# Minibinder replacements against Tubby C 2

The target is Tubby C 2 from Corynebacterium.

Target sequence: MTTVWWRGAALEGTDAAVATVEGATITADGHRITMVSTSPASLRGVDERGQRYLLRKTSLTVARYAAECGGRPYTVRRTRGRCRDIIDARGITVATTNGHLNGELEVTVQGDCASEALVGDLLFITWALTYVDTPTRRLRY

Starting binder: NAERIVRRIVRLIRRGDENESVKPQARREIFRLLRELLRLGGPAGRRVVRIILFYLFDHVPEEPEEVEEELLRIIRRAERRRRNQ

Predicted structure:
């Protein structure tokens, strides 16, 4: 179980940043995903290989989202307050998030993050959740 | 009867959050009820409508019950002020 934090435009681990965002682009070792929509109703990205990433609101409120990342489906469901489970196609929680009032998003990765695809999927989903679960509220303007 | 409209809207929000298939119908009925609040409610009704729209579209982490309590408080305060004039 590993905890990392979106702080501003950086995903920070214990010792160093694991990802950064410049403009609309999330960059990490081996990953480059560009956001093409940041509406809280439908957040979308595309990577350098043309893979599509989607986080779509499936409830009336922000209680439930569905993600599809390069054909891999996830359920992104609020558990309490600004906390969520990210659940893969097998029904396994692969990560949890907690949005904080100071604008940071806490990310706890469950178990082994065994594939590079899952790493990219979680980078997209958790960055997209900063538009939903933090008071940064870039879309309020 | 603004209180009854607010309670109905909150029930529809819960139903639409529980089941995606009812989401379009629940949204449609919520907007009908919001229009009724605007006709009935004066400044308090407009504020209540604004809060509900913010809850639906911009984001709020609060549970529907917490939002309902706030909305009912706004309506009740406005009714007391009218009676005390």

All structures and outcomes here are computed predictions, not laboratory measurements.

## Design 1: D17L+V60Y

On this prediction, D17L+V60Y would make binding much weaker than the starting binder's. Binder D17, in helix 1, hydrogen-bonds to target T61 and the backbone of L60 and T61, while binder loop residue V60 only grazes the target. The variant cannot be placed reliably. Leucine's side chain forms no hydrogen bonds, a plausible cause, though the bulky tyrosine may contribute.

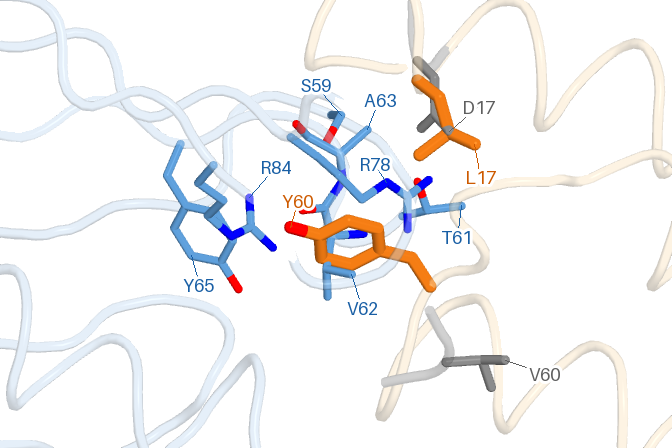
D17L+V60Y laid onto the earlier pose, with old side chains gray, new ones orange, and target residues including S59, T61, V62 and R78 blue. In every panel, a dashed line is a polar contact in that particular model; the text counts only contacts that most of the models share.

## Design 2: K23Y+P61D

The K23Y+P61D variant's predicted binding is weaker than that of the best design so far. Binder K23, in helix 2, hydrogen-bonds to the target backbone at K57 and S59, and binder loop residue P61 rests against target R82. No dependable pose emerges. A rigid aromatic ring may fit poorly where the flexible lysine lies, but neither replacement is tested alone.

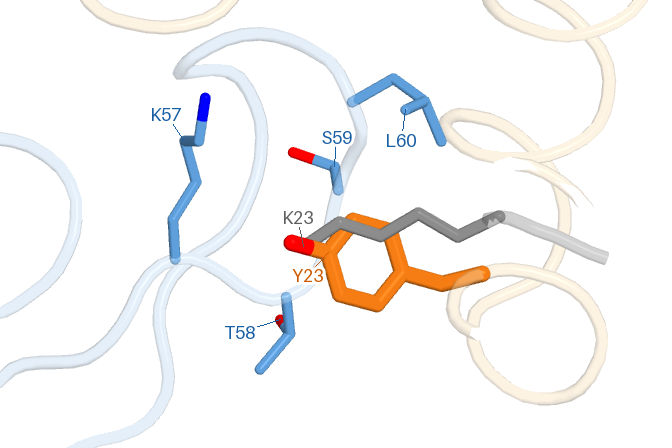
K23Y beside target K57, T58, S59 and L60.

## Design 3: L56M+P61M

For L56M+P61M, predicted binding stays about level, and the starting binder is retained. In helix 3, binder M56 gains a backbone hydrogen bond to target K57. Binder position 61 trades packing against target R82 for a light touch on G81. The gain and loss may cancel.

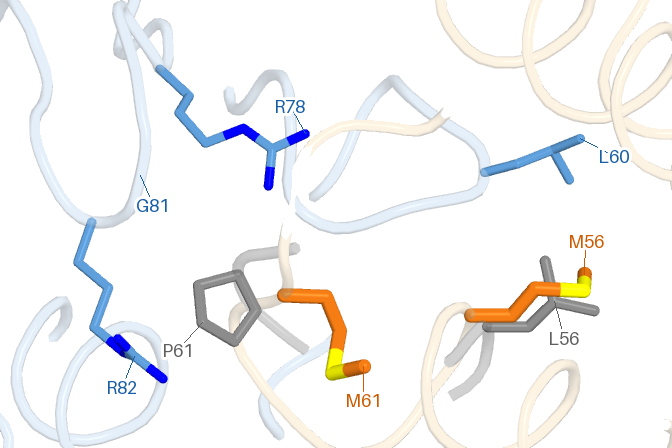
L56M+P61M with target L60, R78, G81 and R82.

## Design 4: I13V+I30A+F54M

With I13V+I30A+F54M, the binder is expected to bind more weakly than the best design so far. Binder I13 (helix 1) and I30 (helix 2) skim target L60, while binder F54 (helix 3) lies against target R140. The variant's placement is uncertain. All three side chains shrink, which may loosen the interface or the binder's own core.

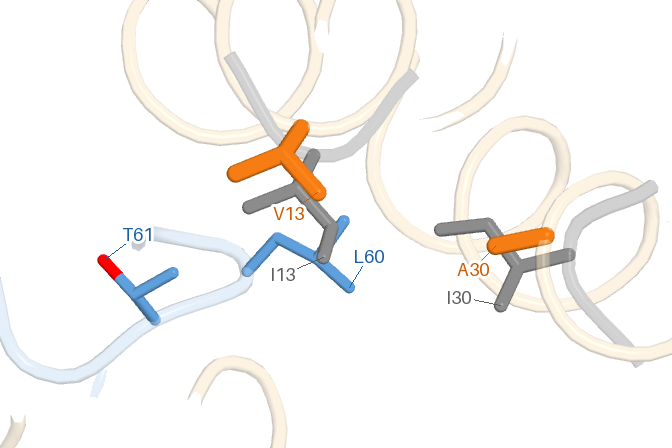
I13V+I30A near target L60 and T61.

## Design 5: K23I+P61N+E62L

K23I+P61N+E62L makes modelled binding far stronger, and all three replacements are carried forward. Binder N61 leaves proline's contact with target R82, packs against target V62, and hydrogen-bonds to R78, D133 and the backbone of V132. An amide both donates and accepts hydrogen bonds, which suits this patch of mixed charges. Binder I23 loses lysine's hydrogen bonds but still lies against target S59 and L60, and binder position 62 still just brushes target R78.

The pose also shifts. Binder I13 now packs against target L60, binder G16 forms a backbone-to-backbone hydrogen bond with that leucine, and binder H59 meets target P40. The asparagine is an appealing explanation, but the gain belongs to the three together.

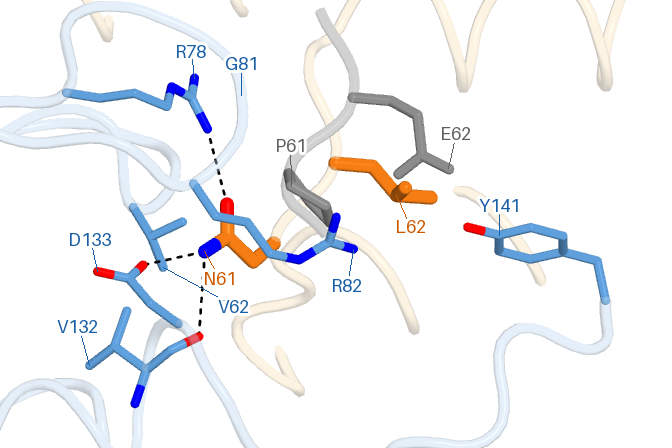
P61N+E62L with target V62, R78, R82, V132 and D133.

## Design 6: G16D+E20Y+L62M

As computed, G16D+E20Y+L62M would weaken binding greatly. Binder G16, in helix 1, bonds to the backbone of target L60, a close approach that may leave little room for aspartate. In the binder's loops, E20Y removes the charge paired with target R56, and L62M alters a marginal contact. Without a reliable pose, the cause stays open.

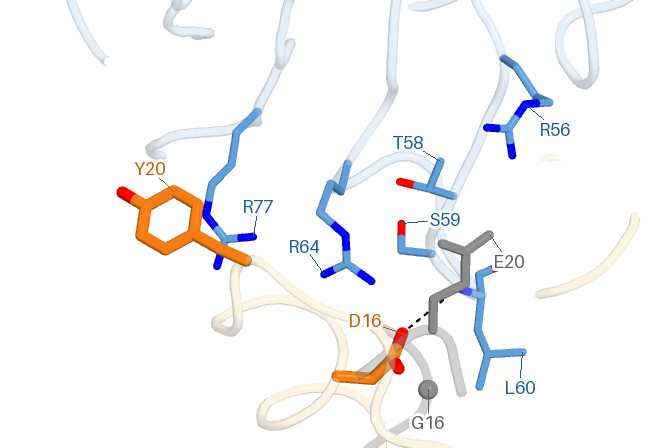
G16D+E20Y near target R56, T58, S59 and L60.

## Design 7: E20Y+N61Y

The E20Y+N61Y variant's modelled binding is far weaker than that of the best design so far. Binder Y20 loses the salt bridge to target R56 and scarcely reaches T58. Binder Y61 lies against target R82 and L101, giving up the hydrogen bonds to R78, D133 and V132. Tyrosine is probably too long to take over asparagine's bonds, though either replacement could be responsible.

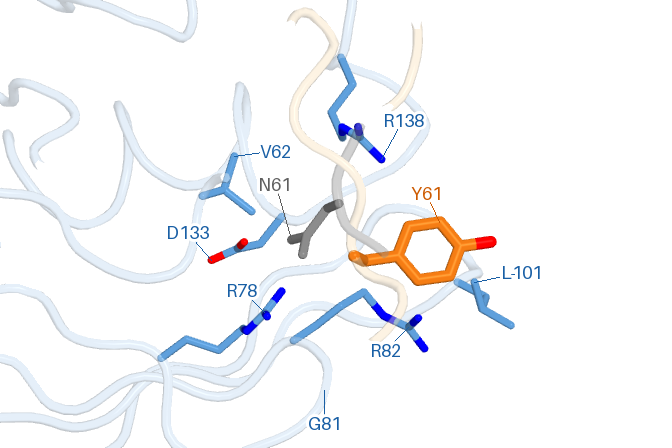
N61Y among target V62, R78, R82, L101 and D133.

## Design 8: I13L+D17F+V67A

With I13L+D17F+V67A, the binder is predicted to bind much more weakly, and it finds no convincing pose. Phenylalanine cannot reproduce binder D17's side-chain hydrogen bonds to target L60 and T61, making it the leading suspect. I13L is a conservative change against target L60, and binder V67, in helix 4, has no lasting target contact to lose.

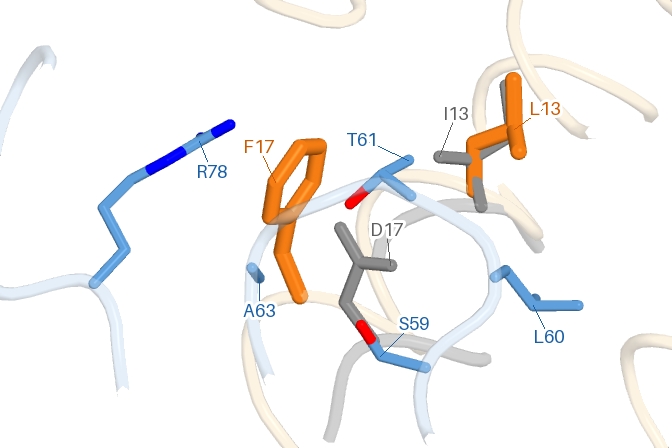
I13L+D17F beside target S59, L60, T61 and A63.

## Design 9: G16A+H59G

For G16A+H59G, predicted binding moves sharply downward. Binder A16 touches target L60 but lacks glycine's backbone hydrogen bond, and binder loop position 59 loses its packing against target P40 and A41. New contacts from binder F54 to target R138 and binder E70 to target Y141 apparently do not compensate.

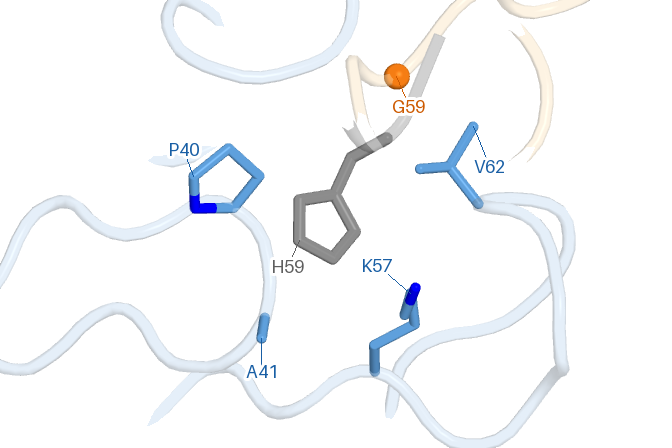
H59G with target P40, A41, K57 and V62.

## Design 10: R8E+D58K

R8E+D58K renders the binder stronger in predicted binding, and both replacements are kept. Binder position 8, in helix 1, has no persistent target contact before or after. In helix 3, binder D58 forms a salt bridge with target R137, whereas K58 holds no regular contact. The contacts do not explain the improvement.

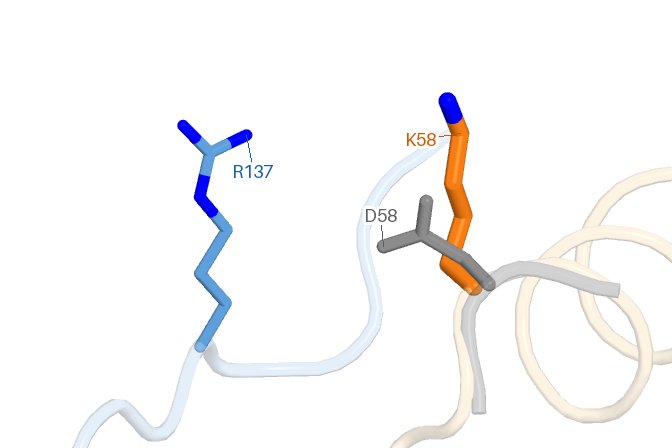
D58K with target R137.

## Design 11: R27S+F54D+L56F

On this prediction, R27S+F54D+L56F would make binding far weaker. Binder F54 packs against target L139, while D54 merely skims Y141, and a charged group is probably a poor partner for that leucine. Binder F56 gains packing against target L60, binder position 27 in helix 2 stays peripheral, and binder E63 loses its contact with target G81.

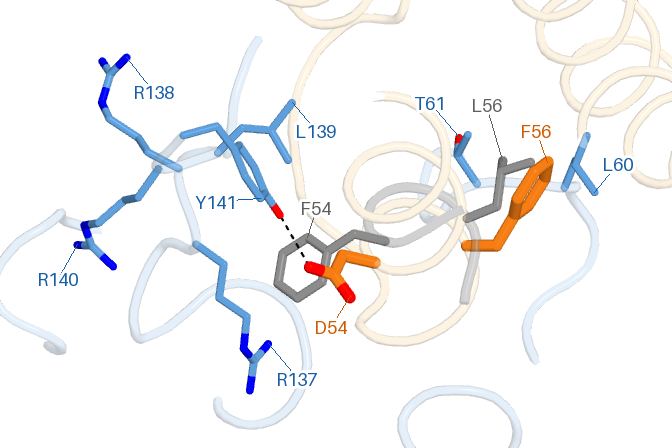
F54D+L56F with target L60, T61, L139 and Y141.

## Design 12: L12N+I13L+E20D

The L12N+I13L+E20D variant's computed binding is stronger than that of the best design so far, and all three replacements are carried forward. In helix 1, binder N12 still grazes target L60 and binder L13 still packs against it. The shorter binder D20 gives up the salt bridge to target R56, so that bridge appears dispensable.

Elsewhere, binder Y55 gains packing with target L139, binder L56 with target L60, and binder E63 with target R78 in place of G81. The benefit may come from this reseating, which cannot be assigned to one replacement.

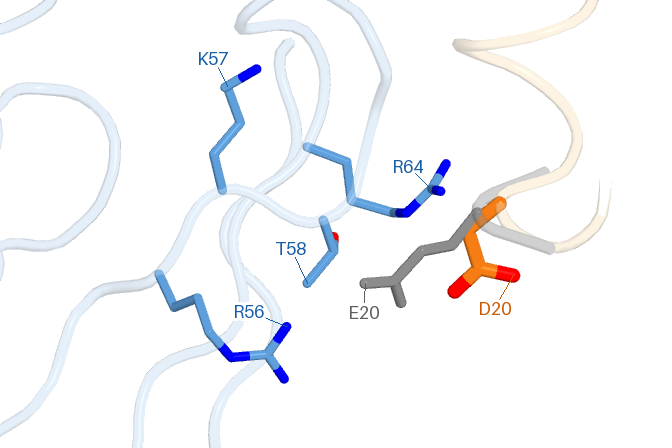
E20D near target R56, K57, T58 and R64.

## Design 13: N12L+R27S+E70L

With N12L+R27S+E70L, the binder is expected to bind far more weakly. Binder N12 and R27 only brush target L60, and binder E70, in helix 4, lies against target L139. The variant has no trustworthy pose, and these modest contacts do not account for so large a loss.

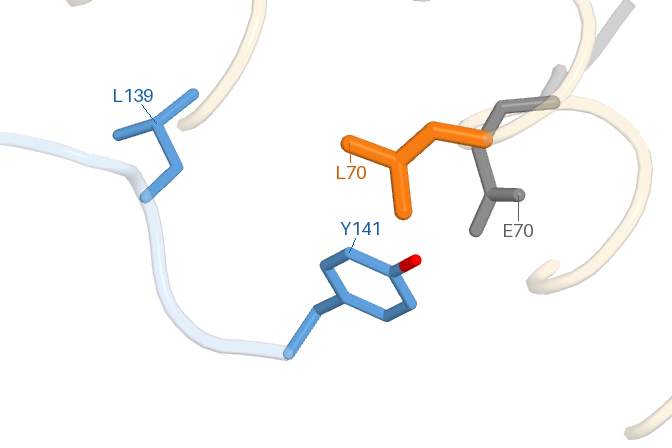
E70L beside target L139 and Y141.

## Design 14: G16V+A26I+E70S

For G16V+A26I+E70S, modelled binding falls steeply, and the pose is unresolved. Branched valine may obstruct the backbone bond between binder position 16 and target L60, consistent with the earlier aspartate and alanine variants. However, A26I also adds bulk in helix 2 near that leucine, and E70S shortens a side chain touching target L139.

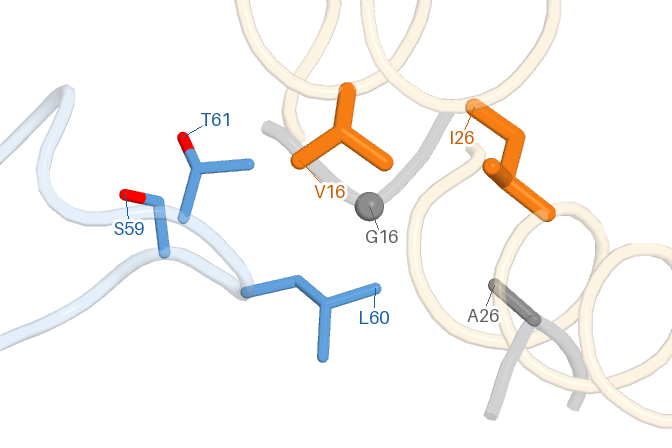
G16V+A26I near target S59, L60 and T61.

## Design 15: L13I+I23K+N61P

L13I+I23K+N61P, which restores three starting residues, leaves predicted binding much weaker. Binder P61 rests against target R82 and R138 without asparagine's hydrogen bonds to R78 and D133. Binder I13 only skims target L60, although binder K23 gains a bond to the backbone of target T58.

Binder G16 also loses its bond to target L60, and binder I51 and Y55 come away from target L139. Despite new contacts at binder K58 and E63, the interface seems to loosen broadly.

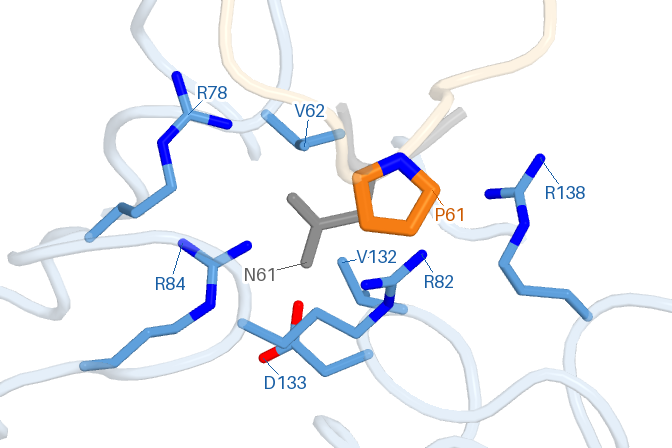
N61P among target V62, R78, R82, D133 and R138.

## Design 16: L13R+E63R

As modelled, L13R+E63R would weaken binding greatly, leaving no reliable placement. L13R puts a charge where the binder meets hydrophobic target L60. Binder loop residue E63 lies against target R78 and hydrogen-bonds to the backbone of G81, so arginine there may be repelled by R78. Either could explain the loss.

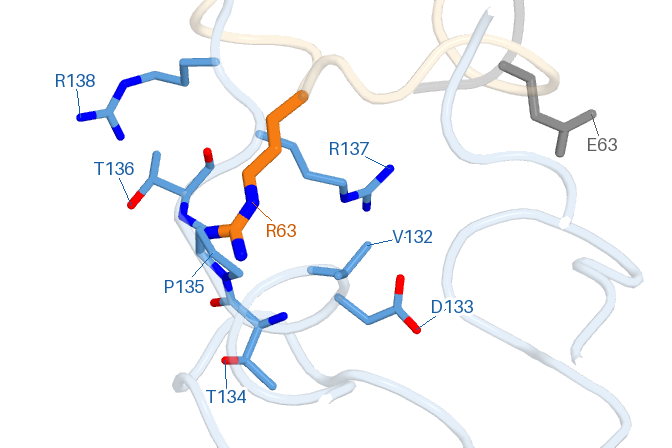
E63R laid onto the earlier pose, with target residues V132 through R138.

## Design 17: D17Q+E18Q+L62V

The D17Q+E18Q+L62V variant's predicted binding is far below that of the best design so far, and its pose is uncertain. Glutamine is longer than aspartate and neutral, so it may miss binder D17's hydrogen bonds to target L60 and T61. E18Q removes a helix 1 charge near target R64, and L62V trims a side chain that now packs against target L139.

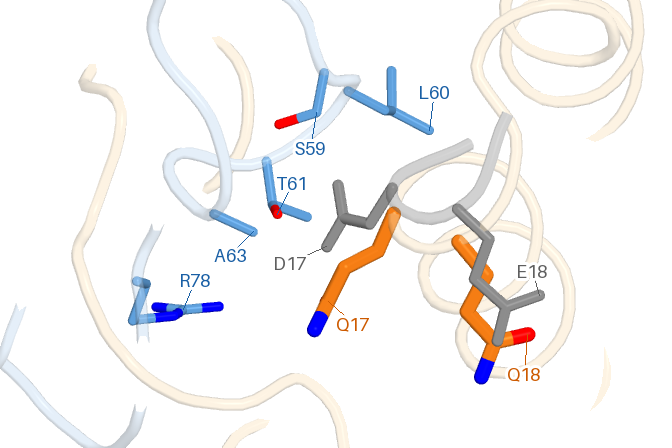
D17Q+E18Q beside target S59, L60, T61 and A63.

## Design 18: A26G+F54Y+Y55L

With A26G+F54Y+Y55L, the binder is computed to bind much more weakly. Binder Y54 contacts target R140 and Y141, and binder L55 keeps target T61, but both positions lose target L139. That loss may outweigh new bonds from binder D17 and N61 to target R78 and R82, respectively. Glycine at binder position 26 could also destabilize helix 2.

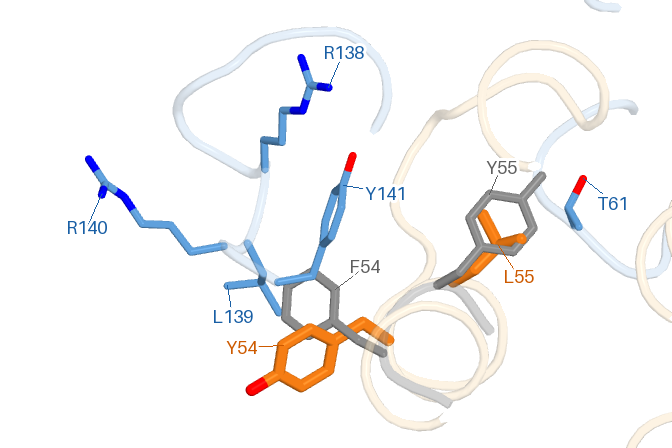
F54Y+Y55L with target T61, L139, R140 and Y141.

## Design 19: D17Q+I30T+L62Q

For D17Q+I30T+L62Q, expected binding drops sharply, with no dependable pose. The aspartate that bonds to target L60 and T61 is again removed, while binder positions 30 and 62 turn polar beside target L60 and L139, respectively. Every design replacing binder D17 fares far worse, which suggests it matters, although none changes it alone.

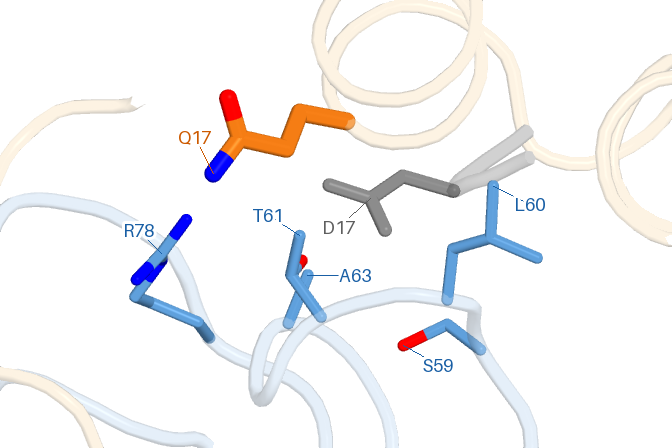
D17Q near target S59, L60, T61 and A63.

## The best design overall

Design 12 is the best overall, carrying R8E+L12N+I13L+E20D+K23I+D58K+P61N+E62L. Its predicted binding is far stronger than the starting binder's, and its interface is modelled with confidence.

Final binder: NAERIVREIVRNLRRGDENDSVIPQARREIFRLLRELLRLGGPAGRRVVRIILFYLFKHVNLEPEEVEEELLRIIRRAERRRRNQ

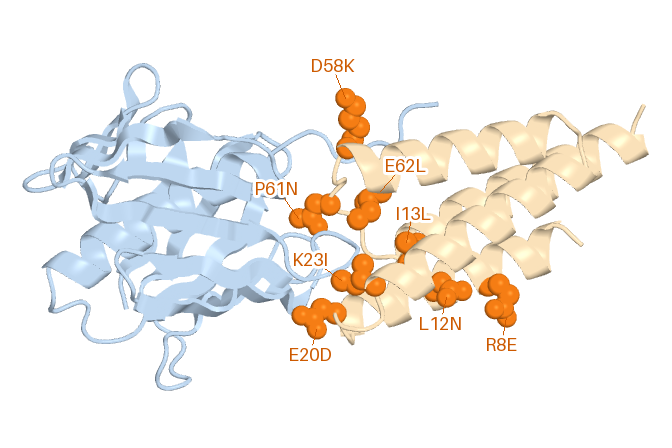
The final complex, with the target pale blue, the binder pale orange, and side chains that differ from the start as orange spheres.

## What this target wants from a binder

The predictions favor hydrophobic packing around two target leucines. Binder L13, I23 and L56 meet target L60, while binder I51, F54, Y55 and L62, joined by E70, meet target L139.

They also favor compact residues at the hydrogen-bonding sites: binder G16 and D17 against the target's L60–T61 loop, and binder N61 between target R78 and D133. Binder H59 adds packing against target P40 and A41, and acidic binder E63 sits against target R78. Salt bridges to target R56 and R137 appear unnecessary.

The predictions disfavor designs that add a side chain at binder position 16, replace D17, exchange N61 for tyrosine or proline, or put a charge at positions 13 or 54. Because every design combines replacements, these preferences for single positions remain inferences.